A binder at this site on bacterial L-rhamnose mutarotase had to satisfy several kinds of surface at once: a helix bearing small alanines among charged residues, another presenting polar side chains beside a tryptophan, and a loop carrying both positive and negative charges. Nothing was measured in the laboratory; every structure and outcome came from computation.

Target sequence: MKRYCLALDLHDNPELVAQYEHWHKPENFRPEIKQSILEAGITNMEIYRFGTRLFMIMDTDDNFSFERKAAMDAANPQVQDWENFVWQFQKPVPGAKAGEKWTLMDNIFKL

Starting binder, a three-helix miniprotein of 65 residues: SNADEAENAELTRIAKAIIGSNTRRLKVSSDGDEREFLEDAITALLRAIKERDYDEIRRLLAAQQ

Folding the sequences together gives this model.
């Protein structure tokens, strides 16, 4: 079992922030996107917001890899539609490299 | 080793699939910032493939979320 933590920003617009949260409520979240996440071997995913900063925790099984998920997503038009749709709410964090949206964070301490 | 070569070939195959996916997304995108992001992502993956920089390919694939 593995854990990954990632950062992303939202545009500083209260209506867009509220819409982003609306689409992530369980009753509004697209079931095909939930299925794609589970099929990739992600066993838990939580997104936290503070102001316009998002923090994602992903727990995965031992067979998960970002490479495999990337391949599955590239072959899935429903994932591509979702990514095009949510772009309006999102922006990379300061310091993200070219082509980087969700930025993987370093684990700097574990008790 | 043969396992390392197989893994690197698989990373290259996946990176090319992501380039194709990003190219298709670019065709339907009307948002200038999104288009620039997709173009930069495509360019970064193409460069990493040309340079055989497999650590960079892994990093870019993790960032495609």
């Amino acid at each position: 079992m593995k854990r990954y933590c990632l950062a992303l920003d939202l545009h500083d617009n209260p209506e867009l922030v509220a819409q982003y949260e609306h689409w992530h409520k369980p009753e509004n979240f697209r079931p095909e996107i939930k299925q794609s996440i589970l099929e990739a071997g992600i066993t838990n995913m939580e997104i936290y917001r503070f102001g316009t900063r998002l923090f994602m925790i992903m727990d995965t099984d031992d067979n998960f890899s970002f490479e495999r998920k990337a391949a599955m997503d590239a072959a899935n038009p429903q994932v591509q539609d979702w990514e095009n749709f949510v772009w309006q709410f999102q922006k990379p964090v300061p310091g993200a490299k070219a082509g980087e949206k969700w930025t993987l964070m370093d684990n700097i301490f574990k008790l | 080793s043969n396992a390392d070569e197989a893994e690197n070939a698989e990373l290259t195959r996946i990176a090319k699939a992501i380039i194709g996916s990003n190219t298709r997304r670019l065709k339907v995108s009307s948002d200038g910032d999104e288009r620039e992001f997709l173009e930069d992502a495509i360019t970064a993956l193409l460069r990493a493939i040309k340079e055989r920089d497999y650590d960079e390919i892994r990093r870019l694939l993790a960032a495609q979320q």

Each step applied mutations to the parent, meaning the best design up to that point.

## Step 1: Arg25Trp and Leu60Ala

The predicted effect of Arg25Trp with Leu60Ala on binding was negative. In the parent, Arg25 on helix 1 formed a salt bridge with target Glu83, hydrogen-bonded to Asn84 and lay against Gln80, whereas binder Leu60 only grazed target Ala98. The variant could not be placed reliably. Losing arginine's charge and polar reach was a plausible cause, although neither mutation was tested alone.

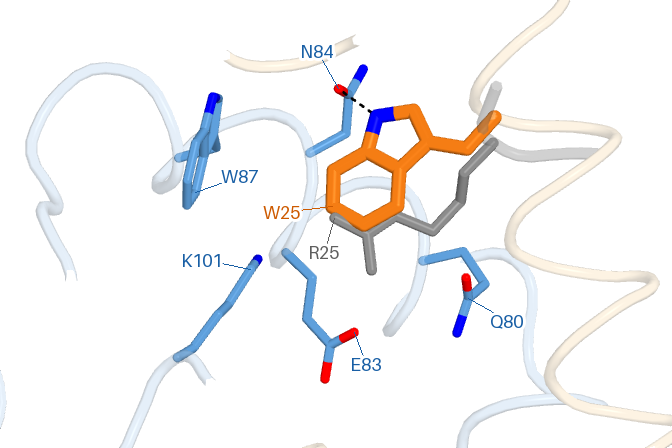
Arg25Trp, with the old side chain gray, the new one orange, and target residues including Gln80, Glu83 and Asn84 blue. Throughout, dashed lines are the polar contacts of just the one model drawn; the text goes by what most predictions agree on, which may be fewer bonds.

## Step 2: Ile14Val and Glu34Lys

Once Ile14Val and Glu34Lys were made, the modelled interaction stayed about as strong as the parent's. On helix 1, the shorter valine kept target Ala71 and exchanged Glu67 for Ala70. On helix 2, lysine rested against target Trp87 as glutamate had, suggesting that this contact relied on the side chain's carbon atoms. The parent was retained.

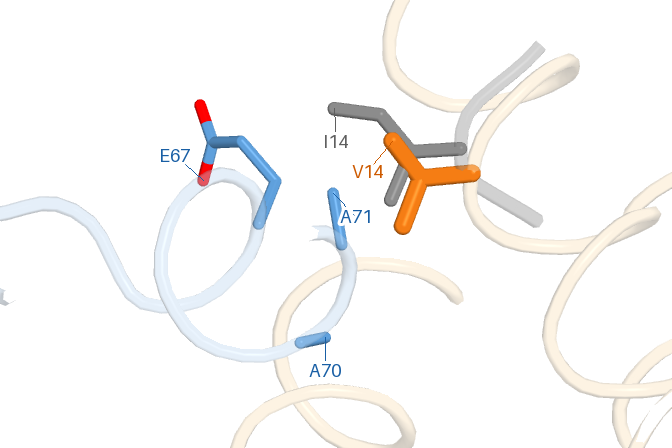
Ile14Val beside target Glu67, Ala70 and Ala71.

## Step 3: Phe37Ala and Leu61Lys

With Phe37Ala and Leu61Lys, predicted binding deteriorated. Binder Phe37 had spanned target Trp87 and the loop from Gly99 to Lys101, while Leu61 on helix 3 had covered target Glu67 and Ala70. No trustworthy arrangement emerged for the variant. Removing a ring and introducing a charge probably compromised nonpolar packing.

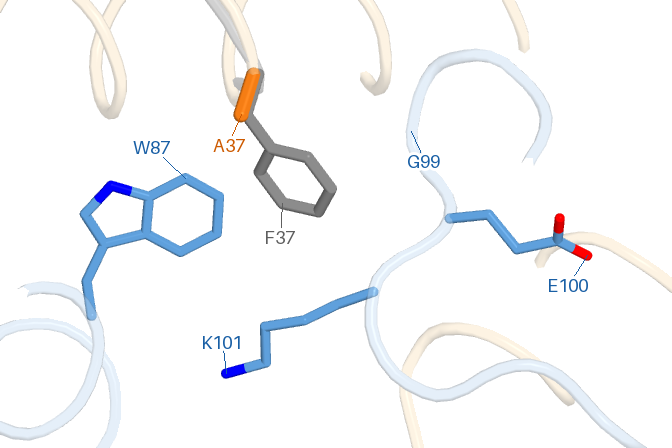
Phe37Ala, laid onto the parent's pose, with target Trp87 and Gly99 to Lys101.

## Step 4: Ile18Val and Ser21Ala

The Ile18Val and Ser21Ala variant was set against the parent, and its computed binding was far superior. Binder Val18 kept target Ala70 but no longer reached Ala74. Binder Ala21 stayed on target Ala74, giving up serine's hydrogen bond to Gln80. No new contact explained the gain, but small nonpolar side chains may have let helix 1 settle better against the target's alanines. Both mutations were carried forward.

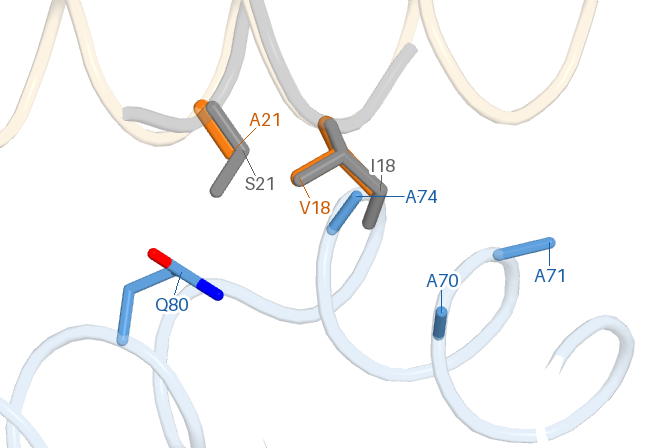
Ile18Val and Ser21Ala facing target Ala70, Ala71, Ala74 and Gln80.

## Step 5: Leu11Tyr and Arg25Leu

The effect of Leu11Tyr with Arg25Leu on predicted binding was detrimental. Tyrosine lay against target Glu67 just as leucine had. Binder Leu25, however, reached only target Gln80, losing Glu83 and the hydrogen bond to Asn84. Although binder Glu34 picked up a bond to that asparagine, a hydrocarbon seemed a poor match for this polar patch.

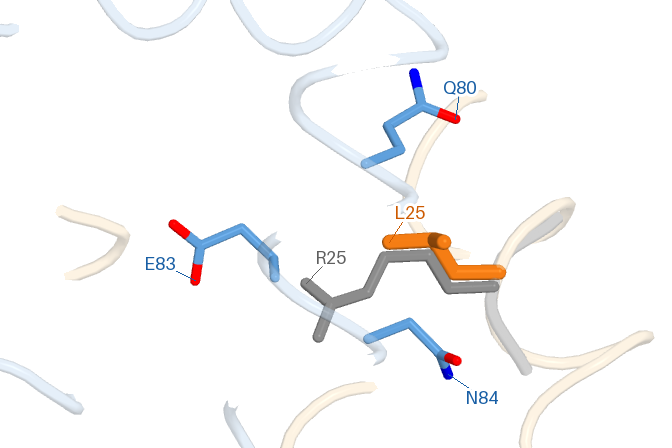
Arg25Leu beside target Gln80, Glu83 and Asn84.

## Step 6: Arg59Asn and Leu61Lys

Arg59Asn and Leu61Lys, both on helix 3, had a negative effect on modelled binding. Asparagine removed a positive charge near target Lys97, but also the salt bridge to Glu100. Binder Lys61 met target Phe66 and Leu104 instead of Glu67 and Ala70. The whole binder shifted, and its Asp40, Ala62 and Ala63 lost their packing, which suggested that the original pair helped seat the helix.

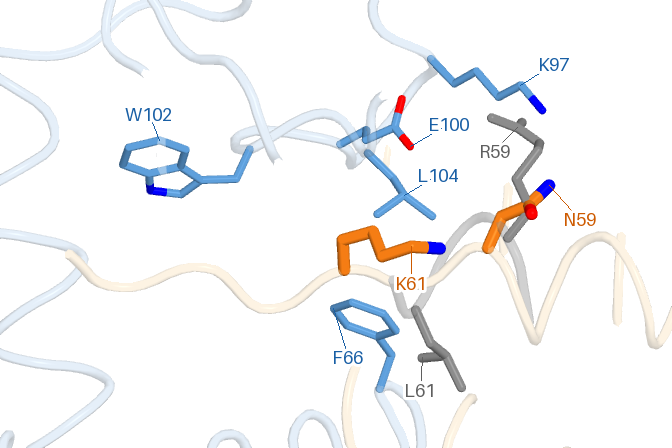
Leu61Lys and Arg59Asn, with the parent laid onto the new pose, near target Phe66, Lys97, Glu100 and Leu104.

## Step 7: Ala21His and Arg25Thr

Once Ala21His and Arg25Thr were introduced, the predicted interaction was severely undermined. The binder's placement became uncertain, leaving only the parent's contacts to reason from. Histidine may have been too bulky against target Ala74, and threonine too short to span Gln80, Glu83 and Asn84.

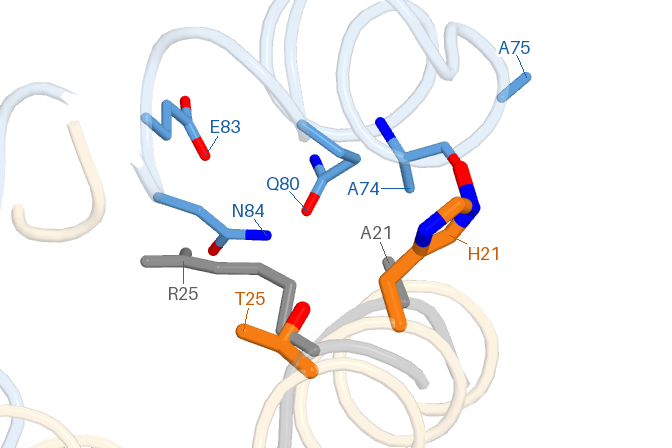
Ala21His and Arg25Thr with target Ala74, Gln80, Glu83 and Asn84.

## Step 8: Arg59Trp and Ala63Leu

With Arg59Trp and Ala63Leu, computed binding deteriorated sharply. Tryptophan surrendered the salt bridge to target Glu100 and found no lasting partner. Binder Leu63 touched target Lys97 and Glu100 but lacked alanine's backbone hydrogen bonds to Lys101 and Trp102. The larger side chain may have held the two backbones apart.

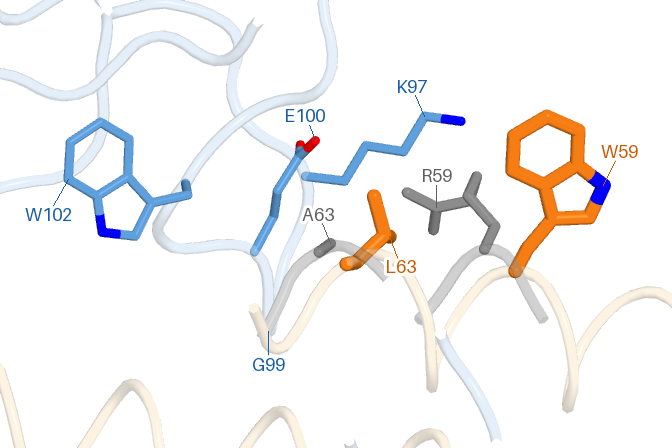
Ala63Leu and Arg59Trp near target Lys97, Gly99, Glu100 and Trp102.

## Step 9: Ala41Ser and Ala44Leu

Set against the parent, the Ala41Ser and Ala44Leu variant was far superior in predicted binding. On helix 2, Leu44 reached target Ala98, where alanine had made no consistent contact, while Ser41 still only brushed target Gly99. Elsewhere, binder Asp31 and Asp33 met target Trp87 and binder Arg25 hydrogen-bonded to target Gln80, although binder Arg59 lost its salt bridge. Added nonpolar coverage of the loop was a likely contribution, but the gain belonged to the pair. This variant became the parent.

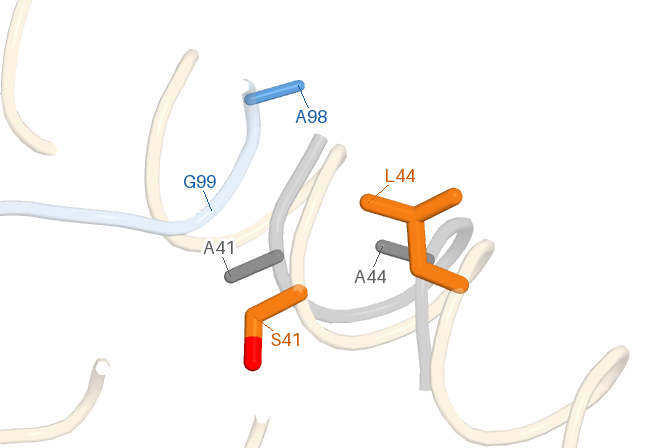
Ala44Leu and Ala41Ser beside target Ala98 and Gly99.

## Step 10: Leu11Ser and Arg25Tyr

The effect of Leu11Ser with Arg25Tyr on modelled binding was strongly detrimental. Serine replaced packing against target Glu67 with a hydrogen bond. Tyrosine still leaned on target Gln80, but lost arginine's hydrogen bonds to it and the contacts with Glu83 and Asn84. A rigid ring apparently could not imitate a flexible side chain with several hydrogen-bond donors.

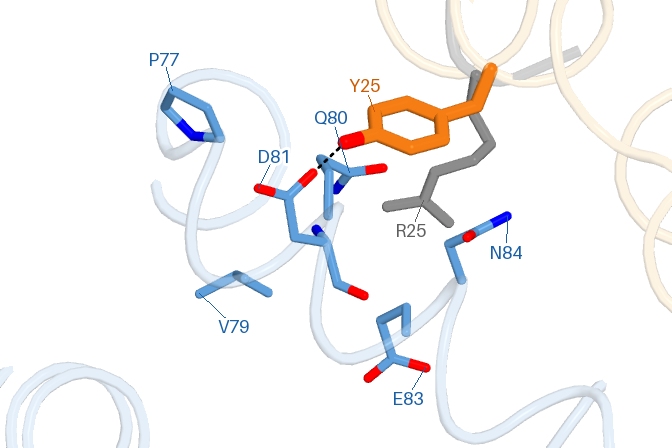
Arg25Tyr among target residues including Gln80, Glu83 and Asn84.

## Step 11: Phe37Tyr and Leu61Tyr

Phe37Tyr with Leu61Tyr had a large negative effect on predicted binding. Both tyrosines kept the earlier partners, with binder Tyr37 adding target Lys101 and binder Tyr61 adding target Phe66. However, binder Gln65 lost its backbone hydrogen bond to target Trp102, and binder Arg25 left target Asn84. The local contacts did not explain the drop; the cost of burying hydroxyl groups was one possibility.

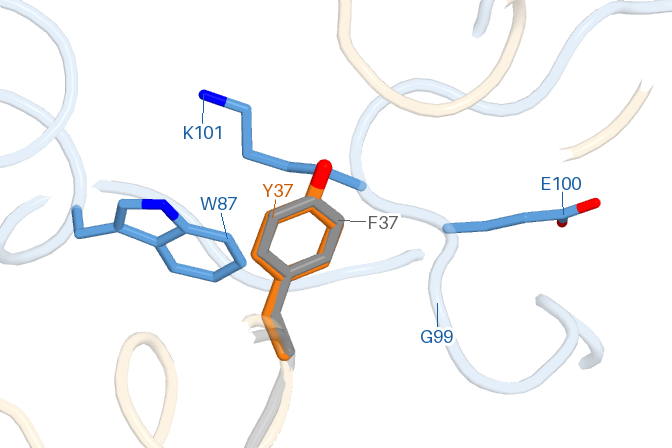
Phe37Tyr against target Trp87, Gly99, Glu100 and Lys101.

## Step 12: Ala17Ser and Asp40Tyr

Once Ala17Ser and Asp40Tyr were made, the computed interaction was weakened. Serine remained at the fringe of target Ala74, and tyrosine sat on target Ala98 as aspartate had, so the ring found no additional partner. Binder Arg25 lost its packing against target Asn84 while binder Arg59 regained its salt bridge. These mixed changes offered no clear cause.

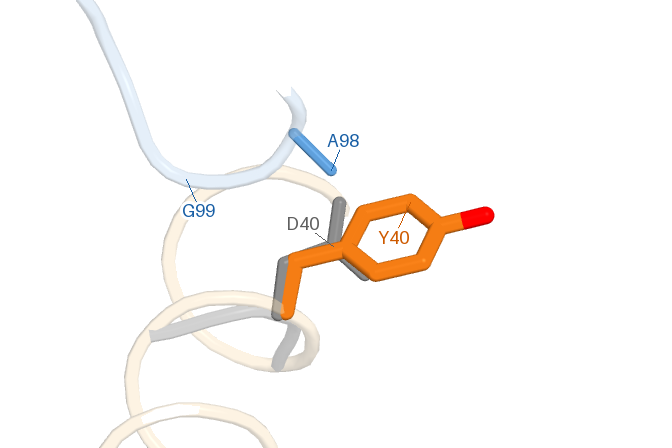
Asp40Tyr beside target Ala98 and Gly99.

## Step 13: Ala17Phe and Val18Trp

With Ala17Phe and Val18Trp, predicted binding fell far below the parent's. These helix 1 positions had faced target Ala74 and Ala70. In a shifted pose, phenylalanine met target Asn84 and tryptophan met Glu83, Asn84 and Trp87, while binder Arg25 lost its hydrogen bond to target Gln80. The rings probably could not fit where the helices had approached closely.

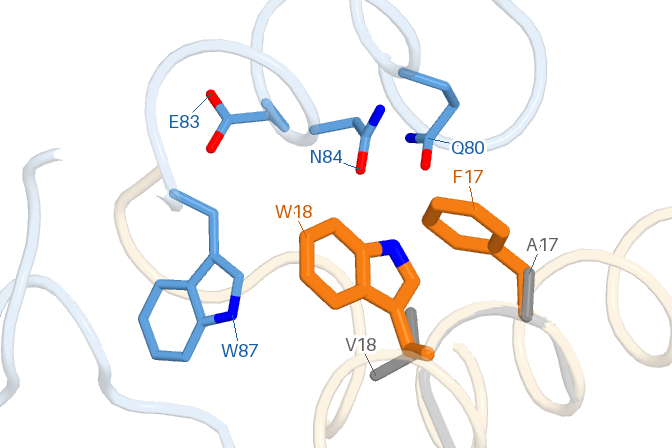
Val18Trp and Ala17Phe, with the parent laid onto the new pose, near target Glu83, Asn84 and Trp87.

## Step 14: Ala21Leu and Ser29Tyr

The Ala21Leu and Ser29Tyr variant was compared with the parent, and its modelled binding was far inferior. Leucine touched target Ala74 and Gln80, but binder Val18 came off target Ala70 and binder Arg25 lost its bond to target Gln80. Tyrosine, in a binder loop, lost serine's marginal contact with target Asn84. As in step 7, bulk at binder position 21 may have disturbed helix 1.

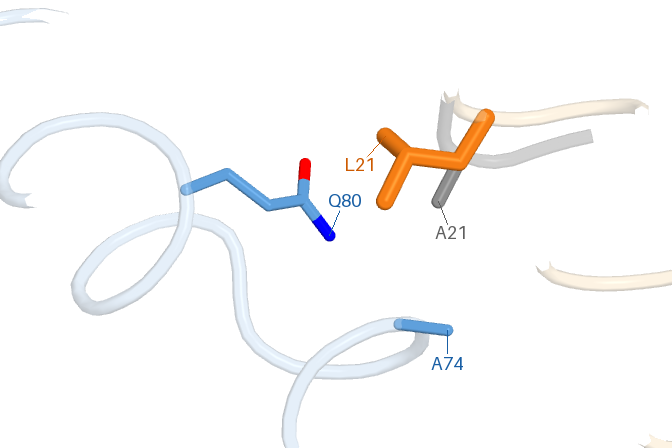
Ala21Leu against target Ala74 and Gln80.

## Step 15: Arg25Met and Ser41Asp

The effect of Arg25Met with Ser41Asp on computed binding was highly detrimental, and no dependable structure of the complex resulted. Methionine could not supply arginine's hydrogen bonds to target Gln80. Aspartate would have put a negative charge near target Gly99, whose neighbour Glu100 was also acidic. Either change could have contributed.

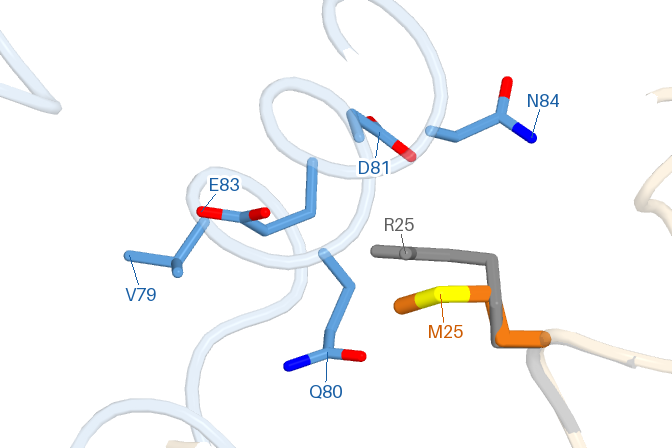
Arg25Met, laid onto the parent's pose, near target Gln80, Glu83 and Asn84.

## Step 16: Glu34Ile and Arg59Ile

The predicted effect of Glu34Ile with Arg59Ile on binding was negative. Binder Ile34 kept target Trp87 but could not hydrogen-bond to Asn84, and binder Asp31 and Asp33 slipped off the tryptophan. Binder Ile59 made no persistent contact. Any relief from repulsion by target Lys97 seemed too small to compensate.

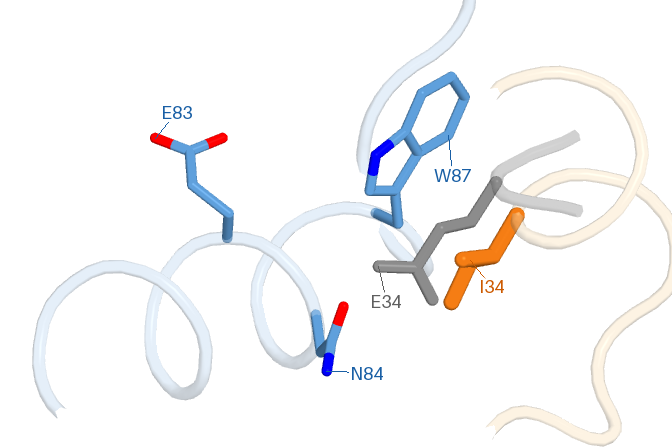
Glu34Ile beside target Glu83, Asn84 and Trp87.

## Step 17: Glu34Phe and Gln65Met

Once Glu34Phe and Gln65Met were made, the modelled interaction was undermined. Phenylalanine lay against target Asn84 and Trp87 without glutamate's hydrogen bond. At the binder's C-terminus, methionine added target Met58 and Phe66 and a backbone bond to Lys101, but lost the hydrogen bonds to Lys69 and Trp102. Extra nonpolar contact apparently did not repay the lost polar pairings.

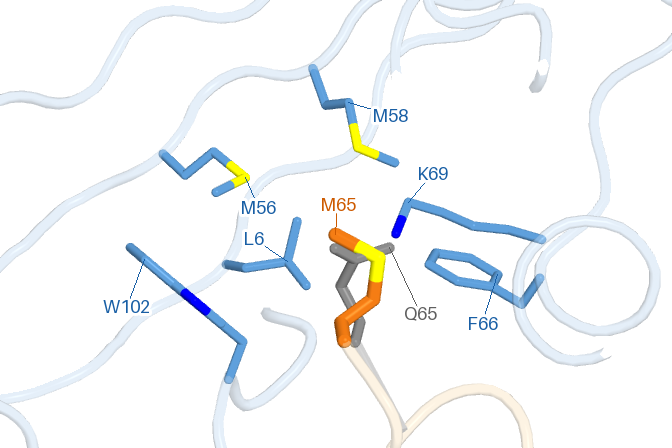
Gln65Met among target Leu6, Met56, Met58, Phe66, Lys69 and Trp102.

## Step 18: Ala17Leu and Asp33Leu

With Ala17Leu and Asp33Leu, predicted binding improved relative to the parent. Binder Leu17 only skimmed target Ala71 and Ala74. On helix 2, Leu33 kept target Trp87 and added Lys91. Leucine plausibly suited the indole ring and lysine's carbon chain better than a carboxylate had, although its share of the gain was not isolated. Both mutations were kept.

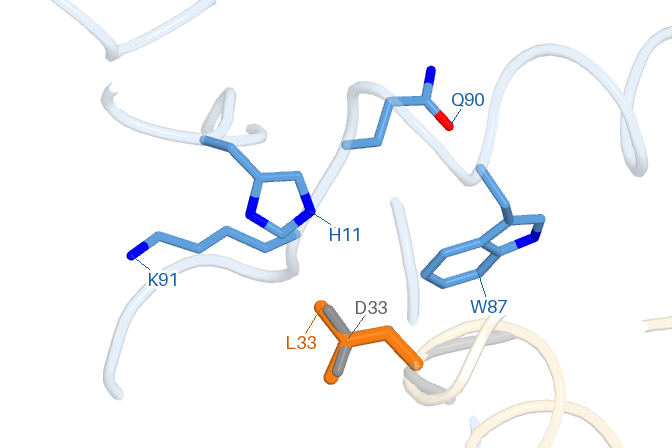
Asp33Leu with target His11, Trp87, Gln90 and Lys91.

## Step 19: Glu34His and Asp40Lys

Set against the parent, the Glu34His and Asp40Lys variant was far inferior in computed binding. Histidine stayed against target Asn84 and Trp87 but lost the hydrogen bond, while lysine still rested on target Ala98. Binder Asp31 and Leu33 both left target Trp87, and Leu33 also lost target Lys91. Replacing the two acids may have loosened the start of helix 2.

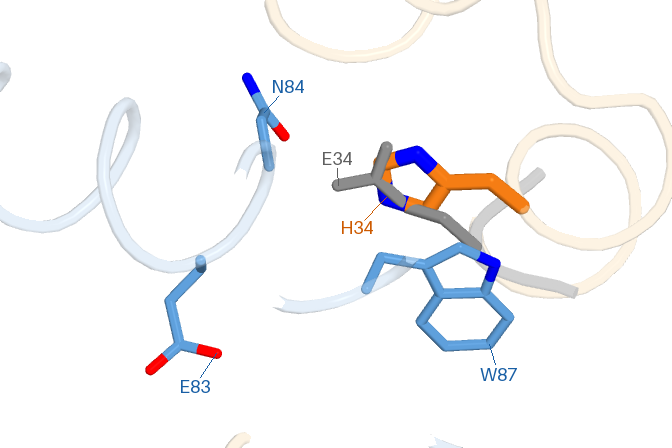
Glu34His beside target Glu83, Asn84 and Trp87.

## What the target asked of a binder

The best design came from step 18, and its predicted binding was far better than that of the start. It carried Ala17Leu, Ile18Val, Ser21Ala, Asp33Leu, Ala41Ser and Ala44Leu.

Final sequence: SNADEAENAELTRIAKLVIGANTRRLKVSSDGLEREFLEDSITLLLRAIKERDYDEIRRLLAAQQ

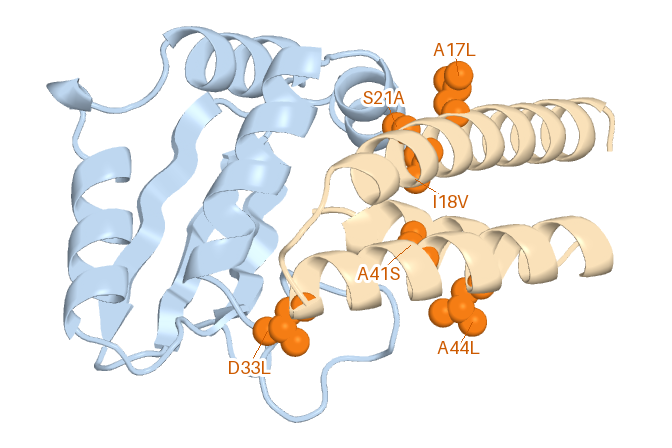
The final complex, with the target pale blue, the binder pale orange and side chains that differ from the start as orange spheres.

Because mutations came in pairs, the preferences of single positions remained inferences. On binder helix 1, the predictions favored small nonpolar residues, Val18 and Ala21, opposite target Ala70 and Ala74. They also favored Arg25, a long hydrogen-bond donor, at the polar patch around target Gln80 and Asn84. Every variant that replaced it ranked lower.

On binder helix 2, they favored Phe37 between target Trp87 and the loop, with leucines at 33 and 44 extending the nonpolar surface to target Lys91 and Ala98. The best design also kept Asp40 and Glu34, the latter bonded to target Asn84, although lysine at 34 had been tolerated before that bond appeared. Toward the binder's C-terminus, the favored set was Leu61 against target Glu67 and Ala70, a small Ala63 beside the target loop, and Gln65 hydrogen-bonded to target Lys69 and Trp102.

The predictions disfavored variants with bulk at binder positions 18, 21 or 63, lysine or tyrosine at 61, or hydrophobic replacements for the hydrogen-bonding residues at 25, 34 and 65. Added nonpolar surface fared best as leucine at the rim of the interface, with the central packing and polar anchors left in place.